How does a protein grip a surface made largely of loops, where greasy side chains sit right beside charged ones and exposed backbone? Covering the apolar parts pays, but any polar group that loses its water needs a new partner. That is the problem posed by our target, a winged helix-turn-helix domain-containing protein from Nocardioides, of which this sequence may be just one domain.

Here is the target: MLAVQDVRLDPETGQVWRGDDEIRLARKELQLLRALMARPGDIVTRGELMSEVWQTSFYTSSKTIDVHLGWLRRKLGDDPRNPTLITTHRGRGLRFETHAAGRGA

And here is the nanobody we start from: EVQLQASGGGLVQAGGSLRLSCAASRSLSDFIVMGWYRQAPGKQRELVASIFSDGYKFYPDSVKGRFAISRDNAENTVYLQMNSLKPEDTAVYYCNTLDSSGNRFWGQGTQVTVSS

Modelled complex:
């Protein structure tokens, strides 16, 4: 079980919860969330995400990641204008926050 | 307020093994995830293994199948078994924990040097 803040992901079943609410994710949304929650508080680079979720080291745009991130945030209720779960670190990558205040070690 | 003491580093030939230990000053049940990171000179620190409170383990592809994380709750200690070591595994290794309040704690590093 990956569990950070009030989000839980069961890597065997693919089930995801936010608090008491089960959240249905598409396959790539689930794989994106899993990659981030496996490294809570770490910036995961866009290259790592493309490699782990889309199984490619060749890419010319990270728009695929941004589209799936938008869908993932909406389903989790994570406001993209003021996110508390997943933050974007321009030029670096994405981070699943360890605390709602957005602070990580 | 959390002390993490990493040990077990050293010099080893390629293909060899080492076991790292990380003793915590608190019960491991206080943490939601515990892990090992490494940093080679001039490179960013990277995760090499983590273990979640329920025993779920994660490894990046670079070490999967060669490294194994484990814990001993009675001794408040997390271990990293490193097998089939390569020169590119040469780095300072750090243990790290994350508690349920989102606080992250780092141990001092232990040097691992793998000679060809």
């Amino acid at each position: 079980m990956l569990a950070v803040q009030d989000v839980r992901l069961d890597p065997e079943t693919g089930q995801v919860w936010r608090g008491d609410d089960e959240i249905r994710l598409a396959r790539k949304e689930l794989q994106l969330l899993r990659a981030l929650m496996a490294r809570p508080g770490d910036i995961v680079t866009r290259g790592e995400l493309m490699s782990e979720v889309w199984q490619t080291s060749f890419y010319t745009s990270s728009k695929t990641i941004d589209v799936h991130l938008g869908w993932l945030r909406r389903k989790l209720g994570d406001d993209p204008r003021n996110p508390t779960l997943i933050t974007t670190h321009r030029g670096r990558g994405l981070r699943f926050e360890t605390h709602a205040a957005g602070r990580g070690a | 307020e959390v002390q993490l003491q990493a040990s077990g580093g050293g010099l080893v030939q390629a293909g060899g093994s080492l076991r790292l230990s990380c003793a915590a000053s608190r019960s491991l049940s206080d943490f939601i995830v515990m892990g090992w990171y490494r940093q080679a000179p001039g490179k960013q620190r990277e995760l090499v293994a983590s273990i979640f409170s329920d025993g779920y383990k994660f490894y990046p592809d670079s070490v999967k199948g060669r490294f194994a994380i484990s814990r001993d709750n009675a001794e408040n200690t997390v271990y990293l078994q490193m097998n089939s070591l390569k020169p590119e595994d040469t780095a300072v290794y750090y243990c790290n924990t994350l508690d349920s309040s989102g606080n992250r704690f780092w141990g001092q590093g232990t040097q691992v040097t793998v000679s060809s």

The structures are all models, and every effect on binding is predicted from them, not measured. Residues are numbered sequentially along each chain, without any antibody scheme.

At the outset, the binder's CDR2 covers one side of the site. Its F52 lies against target L2 and A38, Y56 against L2 and P11, and F58 against A38 and R39, while D54 touches target M1 and hydrogen-bonds to its backbone. In CDR3, L98 rests on target P40 and T98, and R104 hydrogen-bonds to the P40 backbone. The framework joins in, with Y37 bonding to target D42 and L47 leaning on target R39. Each step mutates the best design so far, which I'll call the working design.

We begin with F58Y, and the predicted verdict is destabilizing for binding. Tyrosine keeps the ring's contacts with target A38 and R39 and adds hydrogen bonds to target R39 and E52. On paper that looks like a gain, so the contacts don't explain the result. Perhaps the new bonds fail to repay the cost of stripping water from these polar groups. We keep F58.

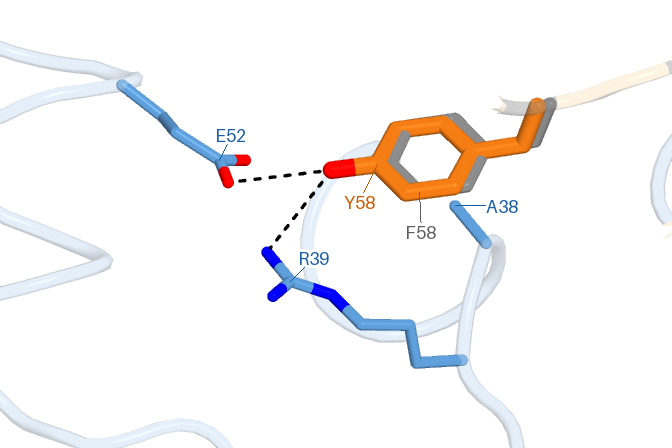
F58Y beside target A38, R39 and E52, with the old side chain in gray, the new one in orange and the target's residues in blue. Throughout, dashed lines are the polar contacts of just the one model drawn; the discussion ignores those that don't recur across predictions.

Next is R104Q, which in the model seems strongly unfavorable to binding. The arginine was donating a hydrogen bond to the backbone of target P40, and with glutamine the binder cannot be reliably placed at all. Glutamine can donate too, but it is shorter and uncharged, so I infer that reach or charge matters near the target's acidic D42. The arginine stays.

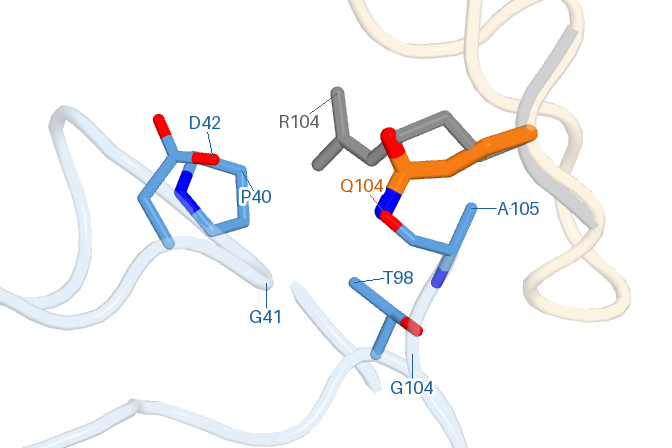
R104Q, laid onto the earlier design's pose, near target P40, G41 and D42.

With F52V and Y56S together, the binder's predicted hold loosens sharply. These two rings covered target L2, A38 and P11, and without them no convincing complex emerges. Valine and serine offer far less apolar surface, which plausibly leaves that patch bare, though we cannot divide the blame. Both rings remain.

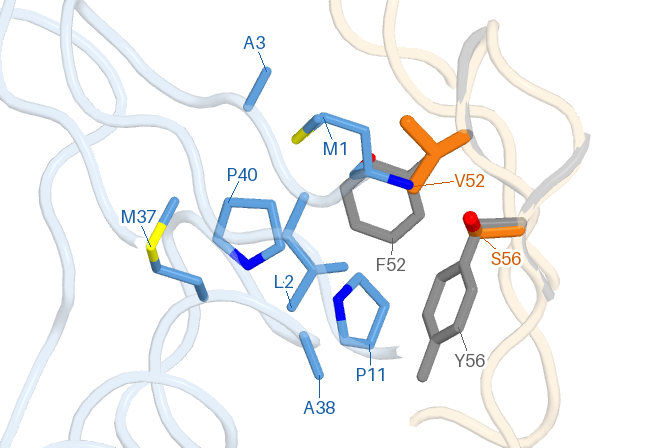
F52V and Y56S, laid onto the earlier design's pose, with target L2, P11 and A38.

For this binder, combining D54A, L98A and G102M is predicted to hinder binding badly. The model finds no dependable arrangement. One mutation removes the side chain bonded to target M1, another trims the leucine on target P40 and T98, and the third puts bulk where glycine just grazed target T98 and H99. Any of them could be responsible, and the working design is unchanged.

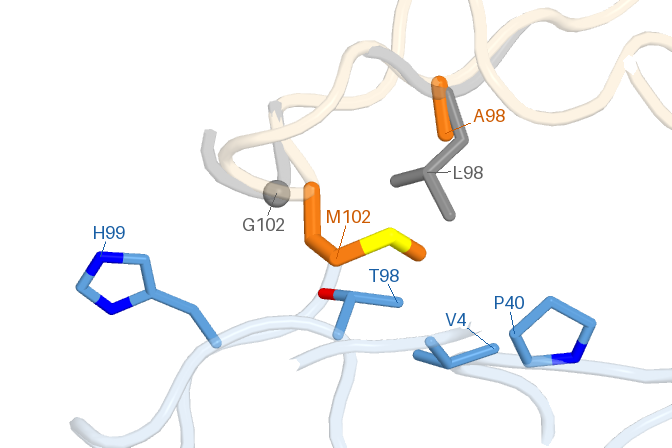
G102M and L98A, laid onto the earlier design's pose, near target P40, T98 and H99.

Now take D54A alone. The computed verdict is stabilizing. Alanine gives up the hydrogen bond to the backbone of target M1 but still touches that residue. Possibly, in this setting, the bond is worth less than the cost of partly burying a carboxylate. It also suggests that the previous step's trouble came from binder position 98, position 102 or both. D54A enters the working design.

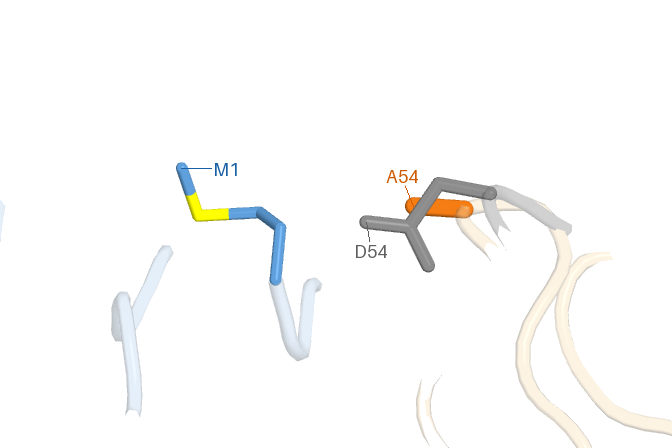
D54A next to target M1.

The next step pairs V33F with L98I, and the model finds the pair favorable to binding. Valine hardly reached target P40, whereas phenylalanine settles against it, and aromatic faces are good partners for a proline ring. Isoleucine keeps the leucine's contacts with target P40 and T98. Elsewhere, binder R104 gains a salt bridge to target D42, while binder L47 loses touch with target R39. The new ring is an attractive explanation, but neither mutation is tested alone. We carry both forward.

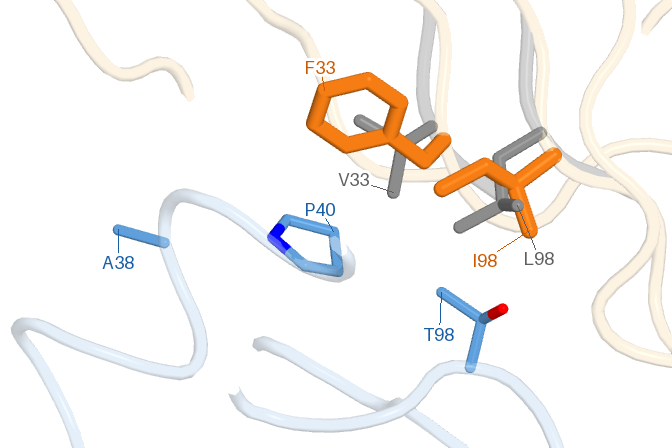
L98I and V33F around target A38, P40 and T98.

With I98E, G102R and R104T, the modelled grip weakens drastically. We have no trustworthy complex to inspect, but we know what is disturbed. A charge replaces the apolar contact with target P40 and T98. A long side chain replaces the glycine, whose backbone by now hydrogen-bonds to target T98 and H99. And threonine cannot reproduce the arginine's salt bridge to target D42. All three are discarded.

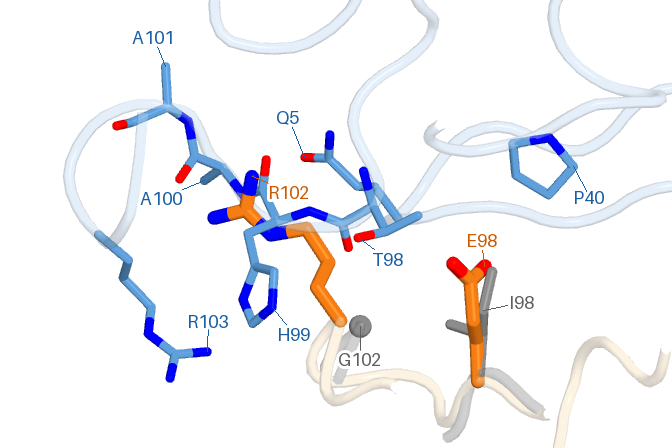
G102R and I98E, laid onto the earlier design's pose, near target P40, T98 and H99.

Then come I32L, A54I and I98L, which together are expected to hurt binding severely. Before, binder I32 brushed target A3 and V4, A54 touched M1, and I98 sat on P40 and T98. Afterward, the binder's position is uncertain. Leucine at 98 served in earlier designs, so suspicion leans toward the other two, perhaps the branched bulk beside target M1, but the contacts don't settle it. We keep none of them.

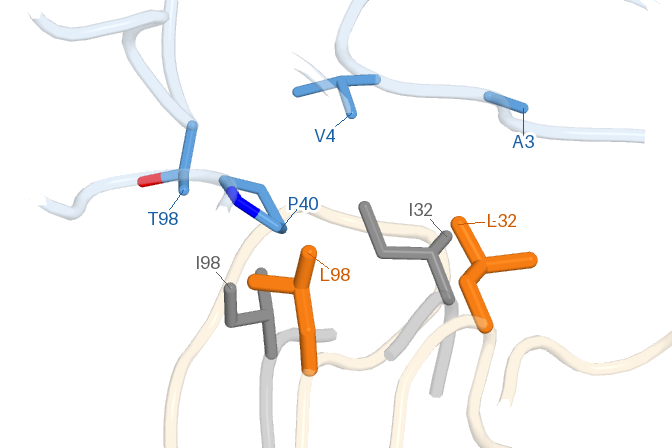
I98L and I32L with target A3, V4, P40 and T98.

For S50N, A54L and F58L, the predicted verdict is strongly destabilizing. Again no reliable binding geometry appears. The serine lay at the fringe of target A38, the alanine on M1, and the phenylalanine across A38 and R39. Two side chains grow and one shrinks, which may spoil the fit of CDR2 as a whole. The working design stands.

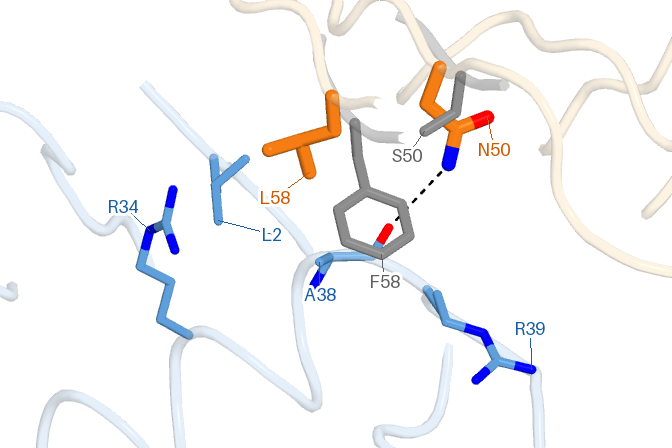
F58L and S50N near target L2, A38 and R39.

F33L, G102E and N103D, taken together, look very unfavorable in the calculation. They remove the ring on target P40, replace the glycine bonded to target T98 and H99, and alter an asparagine that also hydrogen-bonds to H99. The model no longer settles on a complex. Two adjacent negative charges may suit this closely bonded loop poorly, but the lost ring could matter too. These are dropped.

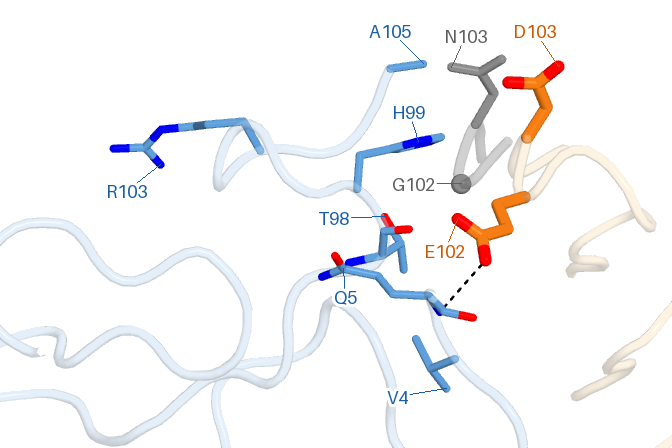
G102E and N103D near target T98 and H99.

With M34V, A54D and F58I, the predicted hold tightens. Binder position 34 makes no lasting contact with the target before or after. Aspartate restores the hydrogen bond to the backbone of target M1. Isoleucine at 58 keeps target A38 and trades R39 for L2, a natural partner for an aliphatic side chain. Meanwhile binder L47 regains target R39 and binder R104 picks up target G41, though binder F52 loses a contact it had with target P40.

Notice that removing this same aspartate helped earlier. Either its value depends on its surroundings or the other mutations outweigh its cost, and we cannot tell which. All three join the working design.

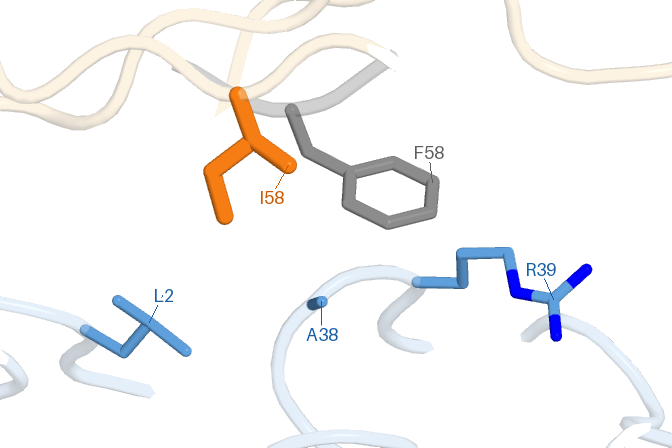
F58I among target L2, A38 and R39.

Now I32L with F33Y, a pair predicted to hinder binding. Isoleucine was seated against target V4, while leucine only skims target A3. Tyrosine still lies on target P40, and binder F52 regains that proline as well. The lost V4 contact is a plausible cause, although the added hydroxyl could also carry a cost. We retain I32 and F33.

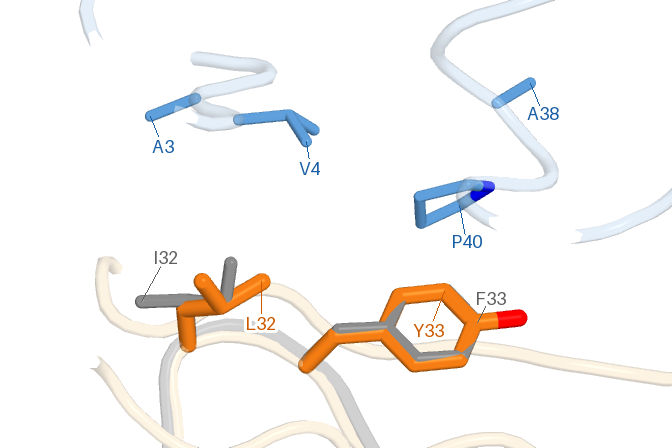
F33Y and I32L with target A3, V4 and P40.

D54N comes next, and its computed verdict is destabilizing. Asparagine still touches target M1 but lacks the hydrogen bond to its backbone. Alanine lacked it too, and helped in an earlier design, so that bond cannot be the whole story. Perhaps a polar side chain here is worth having only when it finds a partner. Aspartate stays.

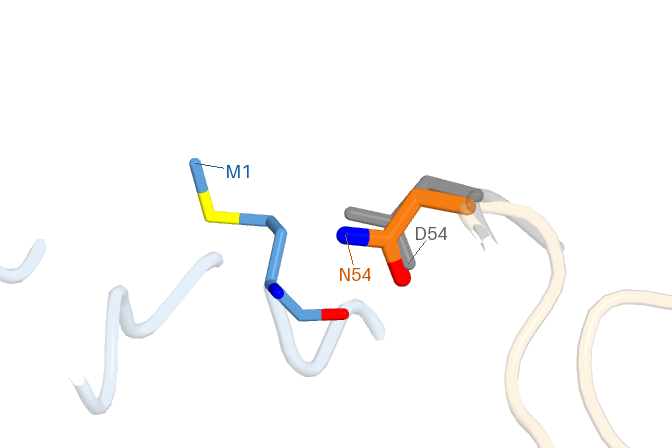
D54N beside target M1.

G102A, according to the model, is highly unfavorable to binding. We add just one methyl group, and the residue still touches target T98 and H99, but its backbone hydrogen bonds to both are gone. The likely reading is that glycine permits a close approach, or a backbone conformation, that alanine cannot manage. We keep the glycine.

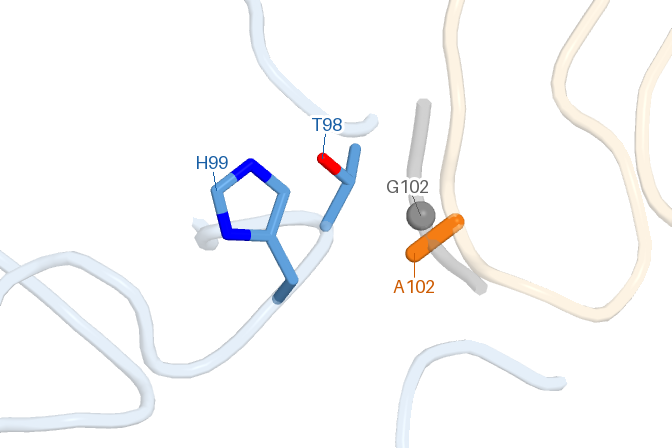
G102A against target T98 and H99.

With F52M, the expected hold loosens. Phenylalanine spanned target L2 and A38, whereas methionine reaches only L2, and binder I58 loses its own contact with L2. A broad, rigid ring probably fills this patch and supports its neighbor better than a flexible chain can. F52 remains.

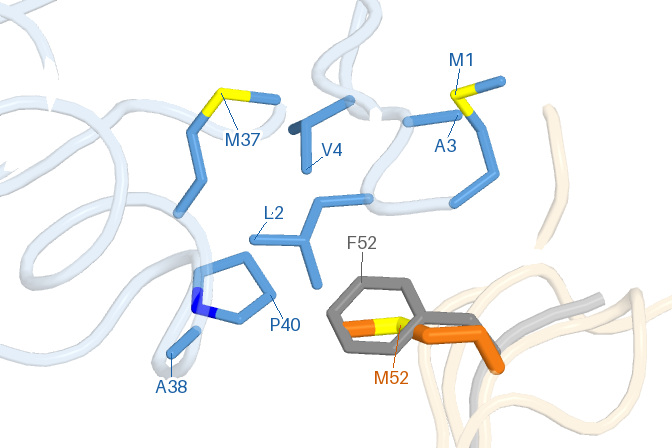
F52M near target L2 and A38.

For this binder, G102I is predicted to hinder binding greatly. Where glycine bonded to target T98 and H99, we now have a bulky branched residue and no credible placement of the binder. This fits our reading of G102A, since every variant that puts a side chain here fares far worse, alone or in company. The mutation is set aside.

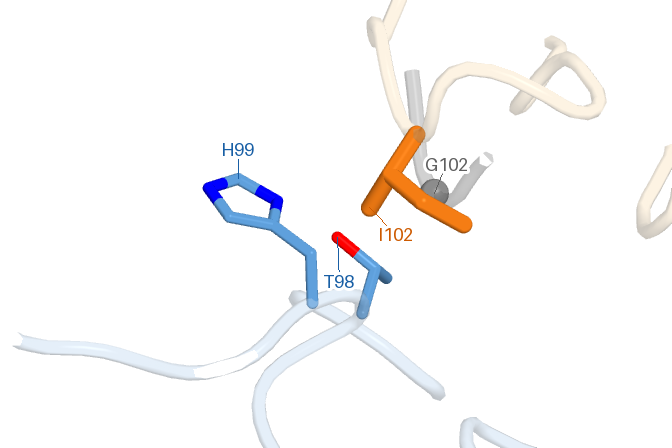
G102I beside target T98 and H99.

So the best design overall is the one reached with M34V, A54D and F58I. It differs from the start by V33F, M34V, F58I and L98I, is predicted to bind far better, and has a confidently modelled interface.

Its sequence is: EVQLQASGGGLVQAGGSLRLSCAASRSLSDFIFVGWYRQAPGKQRELVASIFSDGYKIYPDSVKGRFAISRDNAENTVYLQMNSLKPEDTAVYYCNTIDSSGNRFWGQGTQVTVSS

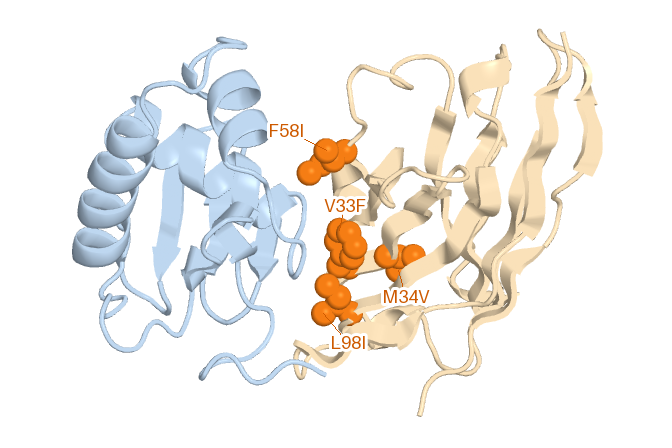
The whole final complex, with the target in pale blue, the binder in pale orange and the side chains that differ from the start as orange spheres.

What, then, does this target want? The predictions favor apolar cover for target L2, P11 and A38, supplied by rings at binder 52 and 56 and isoleucine at 58. They favor phenylalanine at binder 33 and isoleucine at 98 around target P40, and isoleucine at 32 against target V4, though these choices were only tested alongside others. Beside target M1, binder 54 does well as a hydrogen-bonded aspartate or, in an earlier setting, as alanine.

On the polar side, they favor arginine at binder 104, reaching the P40 backbone and D42 of the target, and glycine at 102, whose backbone bonds to target T98 and H99. Binder S101 and N103 add bonds to target H99, while framework Y37 and L47 hold target D42 and R39.

The models argue against any side chain at binder 102, against giving up the arginine at 104 or the ring at 52, and against asparagine or, less certainly, bulky aliphatic residues at 54. And as tyrosine at 58 shows, extra hydrogen bonds do not by themselves promise tighter predicted binding.